# Redesigning a nanobody against a histidine kinase

The target, a histidine kinase sequence from Alphaproteobacteria: MAQILKPDDLKKISEDAIMEQLKEDLAKKRQSDQANEDMKKAFQSRDVAPQAAERINAAVRAAASRGVREVLVLRFPASFTNDGGRSINNAEPDWPNSLEGFGKRAFQYFEKELRPLGFKVRAEIVSFPDGVPGDVGMYLAW

The starting nanobody, numbered sequentially along the chain: DVQLQESGGGLVQAGGSLRLSCAASGSIRDYWKVGWWRQAPGKEREFVARIRSSGDTLLADSVKGRFTISIDSAENTLALQMNRLKPEDTAVYYCFARDDDLYWGQGTQVTVSS

Folding the sequences together gives this model.
């Protein structure tokens, strides 16, 4: 004859289920944190591609054919800068000093190779999740 | 010499609306972007909205769905329509314009009472 579970047994079952869900939630958070750290490491080591000039020419031509005088060339998390996107967001004149990793190397490439041709590099925050800078957008303008 | 002048600020009850305007001495459409920032007492400046020469707009998440930014080319003015205002929107609102340089207006006070 099967015995009816007592209230204390039901409470234990519920507590075990809650603990199992919490373990799963913590594991998901650790995986997400690791993925974010891996993306930052890749960004820190990434170099300007040898085909950068061809890609830039294609992007500039496409934008110009639509009558636009600017094109987005790089988008990355503001957390990849040394100030969380603050100087870019505030339009401070020294905002390039906040750049790190590929953002810095891309900026240096543009300043060396494209600025003498008459291009300008501009940057802004392009998203504000919870009121905090999300992503940086870097643009070429002519 | 670039000059920006804000107008349209004032006192309004929560849930109300205000329309801010910014007049520019030069052609407002010639700038890379124009927009609005705000600063509440004792707090850092906060991005509100901007519109680029391409027509692309960006609004802060805290004002999306409530605020609209636009350019009136005939009047050479930038506008910010602020609807469903909250006490948290209380701040000095600054117009800005940017090309290679950054230009600011003097600010207009917006106060939202509960």

All structures and binding outcomes here are computed, and none has been measured.

## p.Thr57Ile/p.Asp101Gly

Would p.Thr57Ile/p.Asp101Gly strengthen the binder's grip on the target?

Prediction: Yes, it strengthens binding.

Neither position 57 in CDR2 nor 101 in CDR3 touches the target steadily, before or after. Packing on target Phe128 shifts from binder Leu58 to framework Trp37, but the contacts don't explain the gain or show which change matters. This mutant becomes the best design so far.

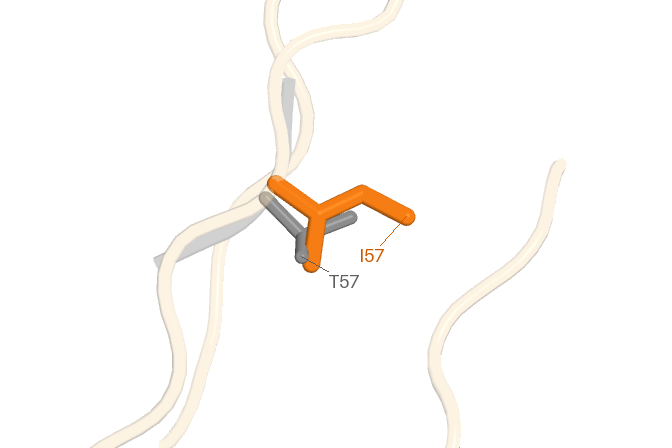
The p.Thr57Ile site, with no target residue close enough to draw; close-ups show old side chains gray, new ones orange and target residues blue. Dashes in these pictures mark polar contacts in a single prediction; the text counts only contacts that most of the models share.

## p.Trp32Phe

Does p.Trp32Phe reduce the binder's hold?

Prediction: Yes, the hold is greatly reduced.

In CDR1, Trp32 hydrogen-bonds to target Glu70 and rests against Arg122, Glu124 and Tyr139. Phenylalanine is smaller and cannot donate that bond, which may matter in this setting. The mutant has no reliable placement and is dropped.

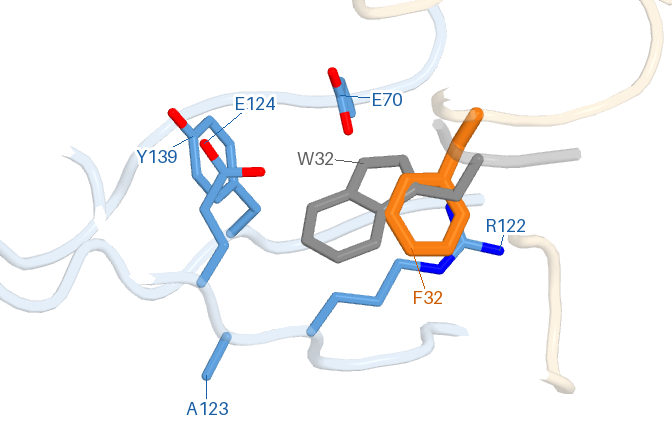
The p.Trp32Phe change beside target Glu70, Arg122, Glu124 and Tyr139.

## p.Arg52Asp

Is p.Arg52Asp affinity-enhancing, affinity-reducing or neutral?

Prediction: Strongly affinity-reducing.

Arg52 in CDR2 forms salt bridges with target Glu70 and Glu124, and both hydrogen-bonds to and lies against Tyr139. Aspartate brings negative charge to this acidic patch, probably repelling it. No convincing complex forms, so arginine stays.

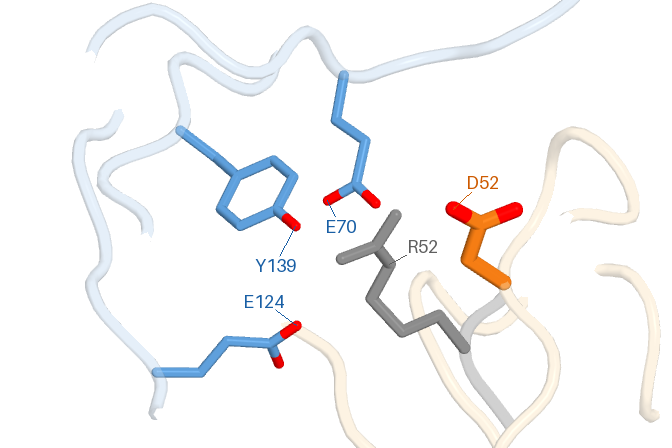
The p.Arg52Asp change near target Glu70, Glu124 and Tyr139.

## p.Arg52Tyr

How does affinity change with p.Arg52Tyr?

Prediction: Affinity falls sharply.

Tyrosine could in principle stack on target Tyr139, but it cannot replace the salt bridges to Glu70 and Glu124. This mutant also lacks a dependable pose and is discarded, suggesting that the patch needs positive charge.

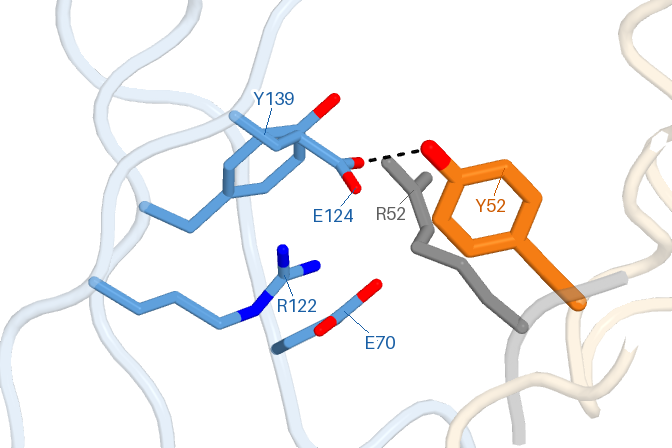
The p.Arg52Tyr change near target Glu70, Arg122, Glu124 and Tyr139.

## p.Lys33Ala

Would p.Lys33Ala tighten the grip?

Prediction: Yes, it tightens it greatly.

Lys33 in CDR1 forms a salt bridge with target Glu124, which alanine only grazes. However, binder Arg50 now packs against Glu124, Leu58 regains target Phe128, and Arg98 hydrogen-bonds to the target's Ile88 backbone, although binder Leu102 leaves Ala91.

Binder Arg50 and Arg52 already pair with Glu124, so the lysine may have been crowding them. Ala33 joins the best design so far.

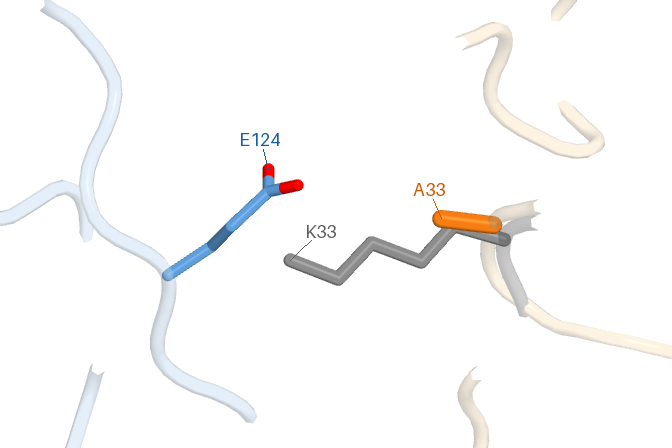
The p.Lys33Ala change beside target Glu124.

## p.Arg50Ile/p.Leu58Thr

Does p.Arg50Ile/p.Leu58Thr loosen the hold?

Prediction: Yes, the hold is much looser.

Framework Arg50 pairs with target Glu124, while Leu58 in CDR2 covers target Val126 and Phe128. The changes remove a charge and shrink a hydrophobic side chain, and either could explain why no credible pose remains. Neither is kept.

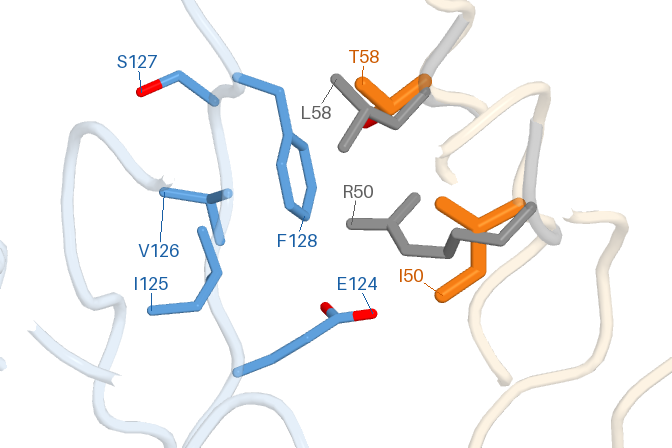
The p.Arg50Ile/p.Leu58Thr mutant laid onto the earlier pose, near target Glu124, Val126 and Phe128.

## p.Arg98Gln/p.Leu102Arg

Does p.Arg98Gln/p.Leu102Arg enhance affinity, reduce it or leave it alone?

Prediction: It is roughly neutral.

In CDR3, Arg98 hydrogen-bonds to the backbone of target Ile88, Asn89 and Ala123 and rests on Ala91; glutamine merely brushes Ala91. Leu102 lies against target Asn90, whereas Arg102 bonds to the Asn89 backbone and packs on Ala91, perhaps compensating. Binder Trp32 loses target Ala123, and Trp37 and Leu58 lose Phe128. The pair is not adopted.

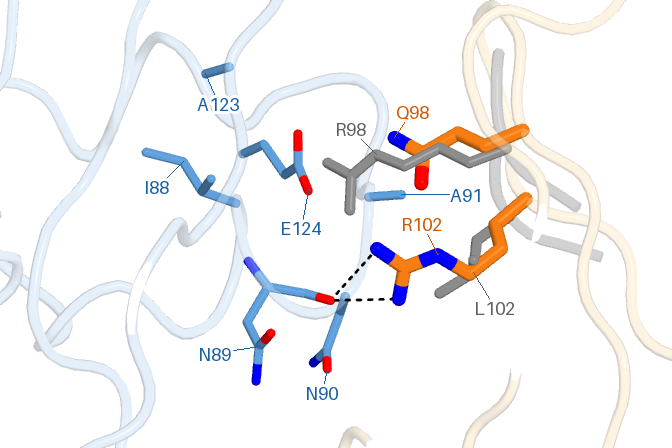
The p.Arg98Gln/p.Leu102Arg changes near target Ile88, Asn89, Asn90, Ala91 and Ala123.

## p.Arg50Asn/p.Arg52Val

What happens to affinity with p.Arg50Asn/p.Arg52Val?

Prediction: Affinity drops steeply.

These short, uncharged residues replace the arginines that pair with target Glu124 and, for Arg52, Glu70. The binder finds no trustworthy position, plausibly because the acidic patch loses its partners, though the changes cannot be judged separately. Both arginines stay.

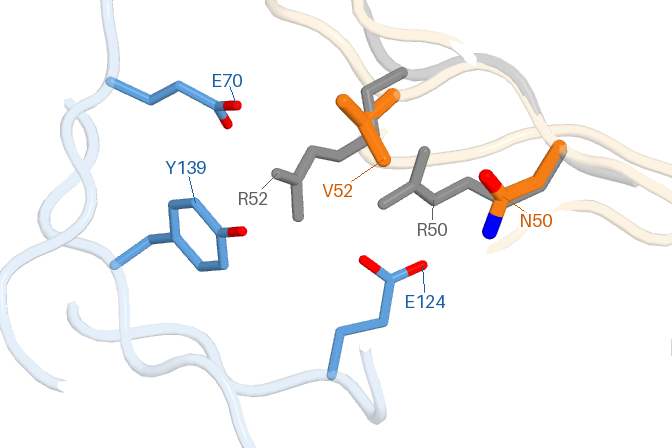
The p.Arg50Asn/p.Arg52Val mutant laid onto the earlier pose, near target Glu70, Glu124 and Tyr139.

## p.Arg98Tyr/p.Asp99Glu

Would p.Arg98Tyr/p.Asp99Glu improve the grip?

Prediction: No, it weakens the grip severely.

Arg98 reaches the target backbone at Ile88, Asn89 and Ala123, while its CDR3 neighbor Asp99 only skims target Arg122. A rigid ring may fit poorly at 98, but the longer glutamate could also contribute. The mutant docks unconvincingly and is set aside.

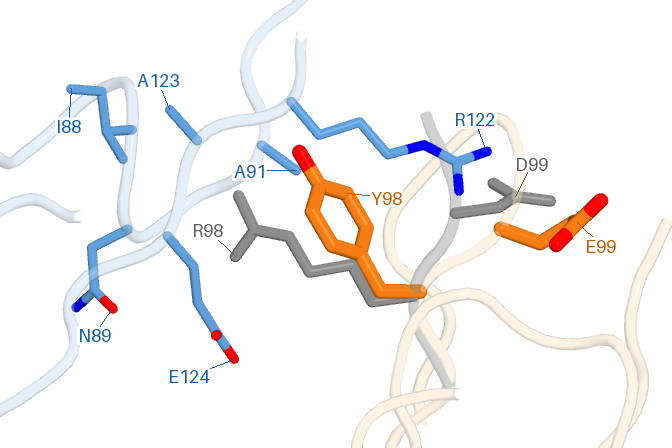
The p.Arg98Tyr/p.Asp99Glu mutant laid onto the earlier pose, near target Ile88, Asn89, Arg122 and Ala123.

## p.Ser54Thr/p.Leu58Ile

Does p.Ser54Thr/p.Leu58Ile weaken the hold?

Prediction: Yes, the hold is far weaker.

In CDR2, Ser54 hydrogen-bonds to target Glu70; threonine touches Glu70 and Val68 without that bond. Ile58 keeps leucine's contact with target Val126 but misses Phe128, and binder Arg98 loses its bond to the Asn89 backbone. Both new side chains branch close to the backbone, which may spoil the fit. Neither is carried forward.

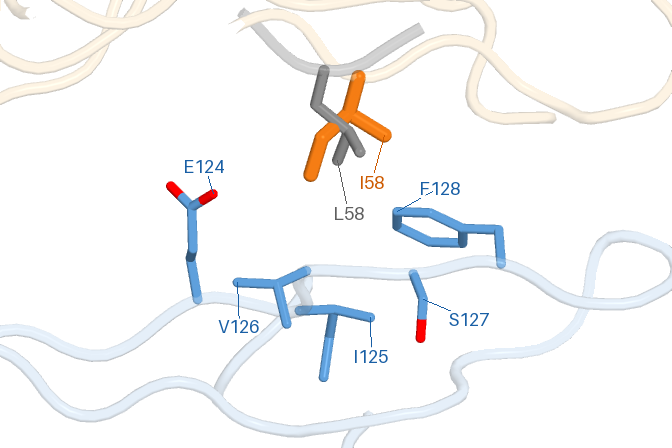
The p.Leu58Ile change beside target residues Glu124 through Phe128.

## p.Trp32Arg

Is p.Trp32Arg favorable, unfavorable or neutral for affinity?

Prediction: Highly unfavorable.

Trp32 bonds to target Glu70 and spreads over Arg122, Ala123, Glu124 and Tyr139. Arginine might pair with the glutamates, but it gives up the aromatic ring and puts positive charge near Arg122. That may be why no reliable complex emerges, and the change is dropped.

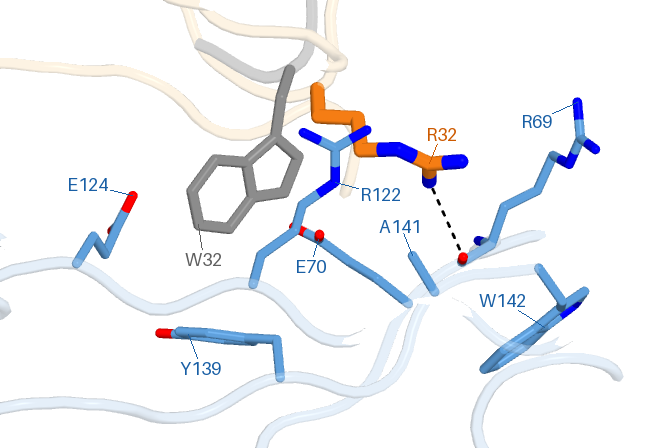
The p.Trp32Arg change near target Glu70, Arg122, Glu124 and Tyr139.

## p.Trp32Phe with Ala33

How does affinity respond to p.Trp32Phe now that the binder carries Ala33?

Prediction: Affinity rises.

Of tryptophan's contacts, phenylalanine keeps only the packing on target Arg122. Binder Ser54 gains target Val68, while binder Arg52 loses its hydrogen bond to Tyr139 and sits close to the like-charged Arg122. These contacts don't readily explain the gain.

The same change fared badly beside Lys33, so its effect appears to depend on its neighbor. Phe32 enters the best design so far.

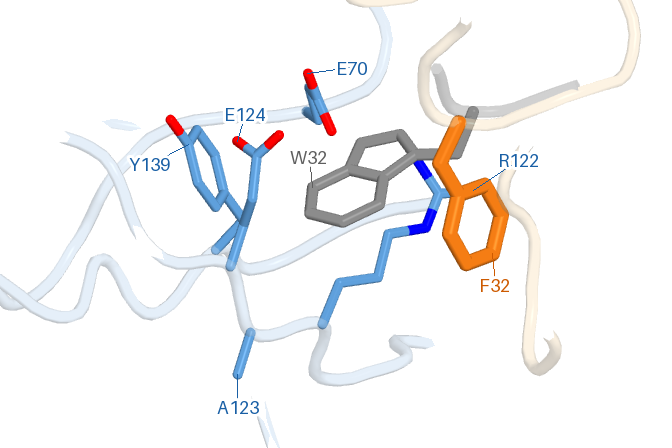
The p.Trp32Phe change near target Glu70, Arg122, Ala123, Glu124 and Tyr139.

## p.Arg98Pro

Would p.Arg98Pro give a firmer grip?

Prediction: No, the grip is much weaker.

Proline cannot reach or donate hydrogen bonds to the target backbone at Ile88, Asn89 and Ala123. Since glutamine was tolerated alongside Arg102, proline's constraint on the shape of CDR3 may matter too. No dependable pose results, and Arg98 stays.

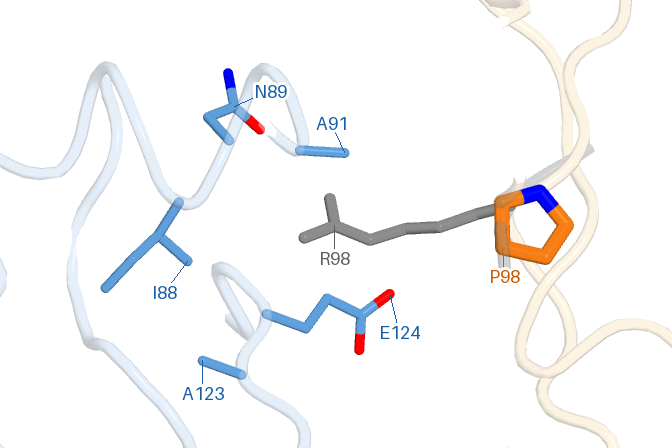
The p.Arg98Pro mutant laid onto the earlier pose, near target Ile88, Asn89, Ala91 and Ala123.

## p.Arg98Trp

Does p.Arg98Trp lessen the hold?

Prediction: Yes, it lessens it greatly.

Tryptophan puts a broad, rigid ring where arginine threads toward the target backbone beside Ala91. The binder again cannot be placed convincingly, and the change is discarded. Taken with the other mutants at 98, this suggests a need for a slender, flexible side chain.

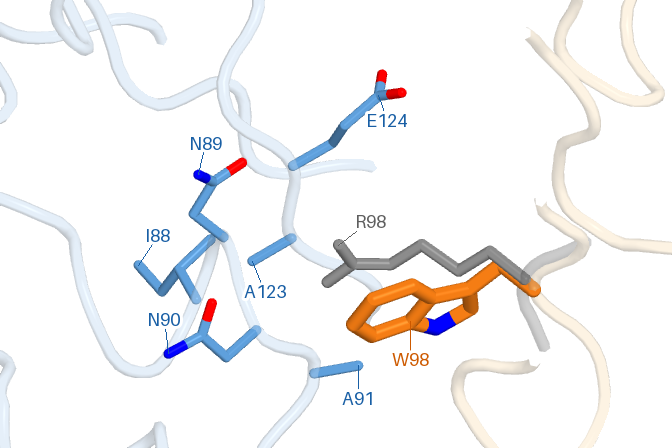
The p.Arg98Trp mutant laid onto the earlier pose, near target Ile88, Asn89, Ala91 and Ala123.

## p.Arg52Lys

Is p.Arg52Lys affinity-enhancing, affinity-reducing or neutral?

Prediction: Affinity-reducing.

Lysine keeps the salt bridges to target Glu70 and Glu124 and the packing on Tyr139. Binder Phe32 gains Glu70 and Tyr139, and binder Asp100 pairs with target Arg122, but Arg50 no longer packs against Glu124. Charge seems to preserve the pose, while arginine's flat tip may fit the patch better. Arg52 stays.

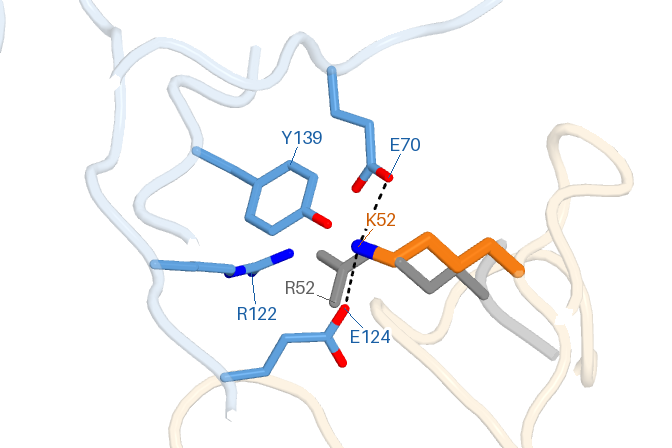
The p.Arg52Lys change near target Glu70, Arg122, Glu124 and Tyr139.

## p.Arg50Tyr

What does p.Arg50Tyr do to affinity?

Prediction: Affinity falls a long way.

The salt bridge to target Glu124 disappears, and the binder adopts a different pose, with Tyr50 against target Ile18 and Leu22. This lone change suggests that Arg50 helps anchor the binder at its original site. It is not kept.

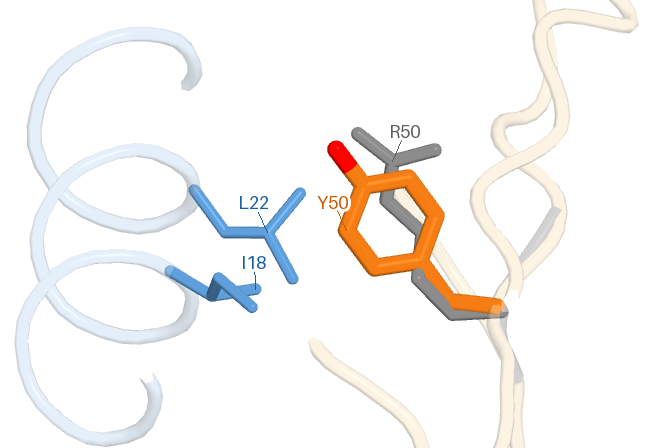
The p.Arg50Tyr change near target Ile18 and Leu22, with the old binder laid onto the new pose.

## p.Leu102Arg

Would p.Leu102Arg strengthen the grip?

Prediction: No, binding stays roughly where it was.

Arg102 keeps leucine's contact with target Asn90 and adds a hydrogen bond to the Asn89 backbone. Meanwhile, binder Arg98 loses its backbone bonds to Ile88, Asn89 and Ala123. The arginines may be competing for the same stretch of target, and Leu102 is retained.

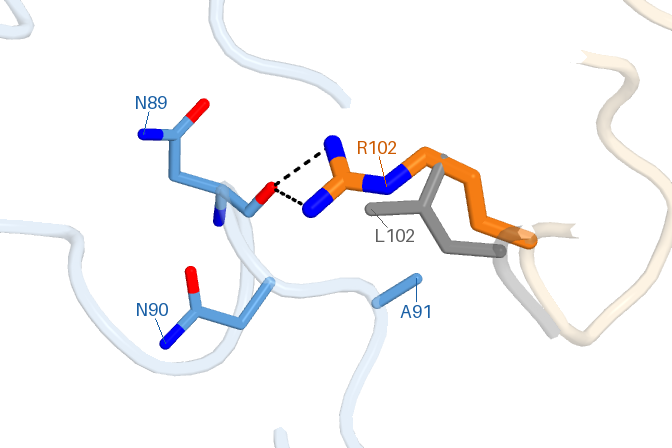
The p.Leu102Arg change near target Asn89, Asn90 and Ala91.

## What the target wants from a binder

The best design overall carries p.Trp32Phe/p.Lys33Ala/p.Thr57Ile/p.Asp101Gly. It has a confidently modelled interface and is predicted to bind far better than the starting nanobody.

Its sequence: DVQLQESGGGLVQAGGSLRLSCAASGSIRDYFAVGWWRQAPGKEREFVARIRSSGDILLADSVKGRFTISIDSAENTLALQMNRLKPEDTAVYYCFARDDGLYWGQGTQVTVSS

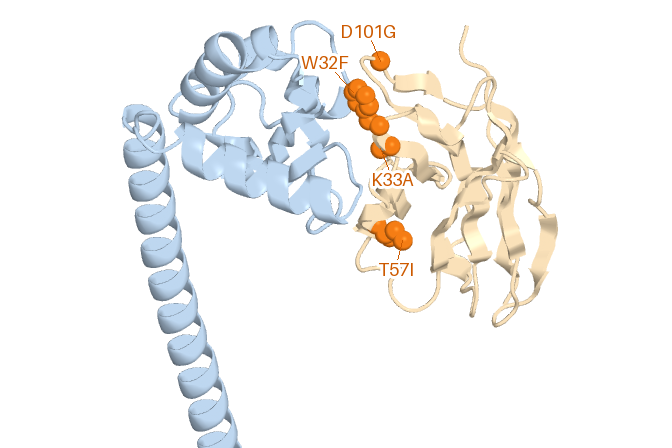
The final complex, with the target pale blue, the binder pale orange and side chains that differ from the start as orange spheres.

The predictions favor arginines at binder positions 50 and 52, facing the target's acidic strand residues: both pair with Glu124, and Arg52 also reaches Glu70 and Tyr139. Nearby, they prefer a small alanine at 33 and, once that is present, phenylalanine at 32 against target Arg122.

Binder Trp37, Phe47 and Leu58 provide hydrophobic cover for target Phe128, with Leu58 also on Val126. Ser54 sits against target Val68, though positions 54 and 58 were only changed in pairs. In CDR3, the predictions favor a flexible hydrogen-bond donor reaching the target backbone around Asn89, supplied by Arg98 or about equally well by Arg102.

They argue against removing the positive charge at 50 or 52, crowding the acidic patch with lysine at 33 or arginine at 32, and placing proline or a bulky ring at 98.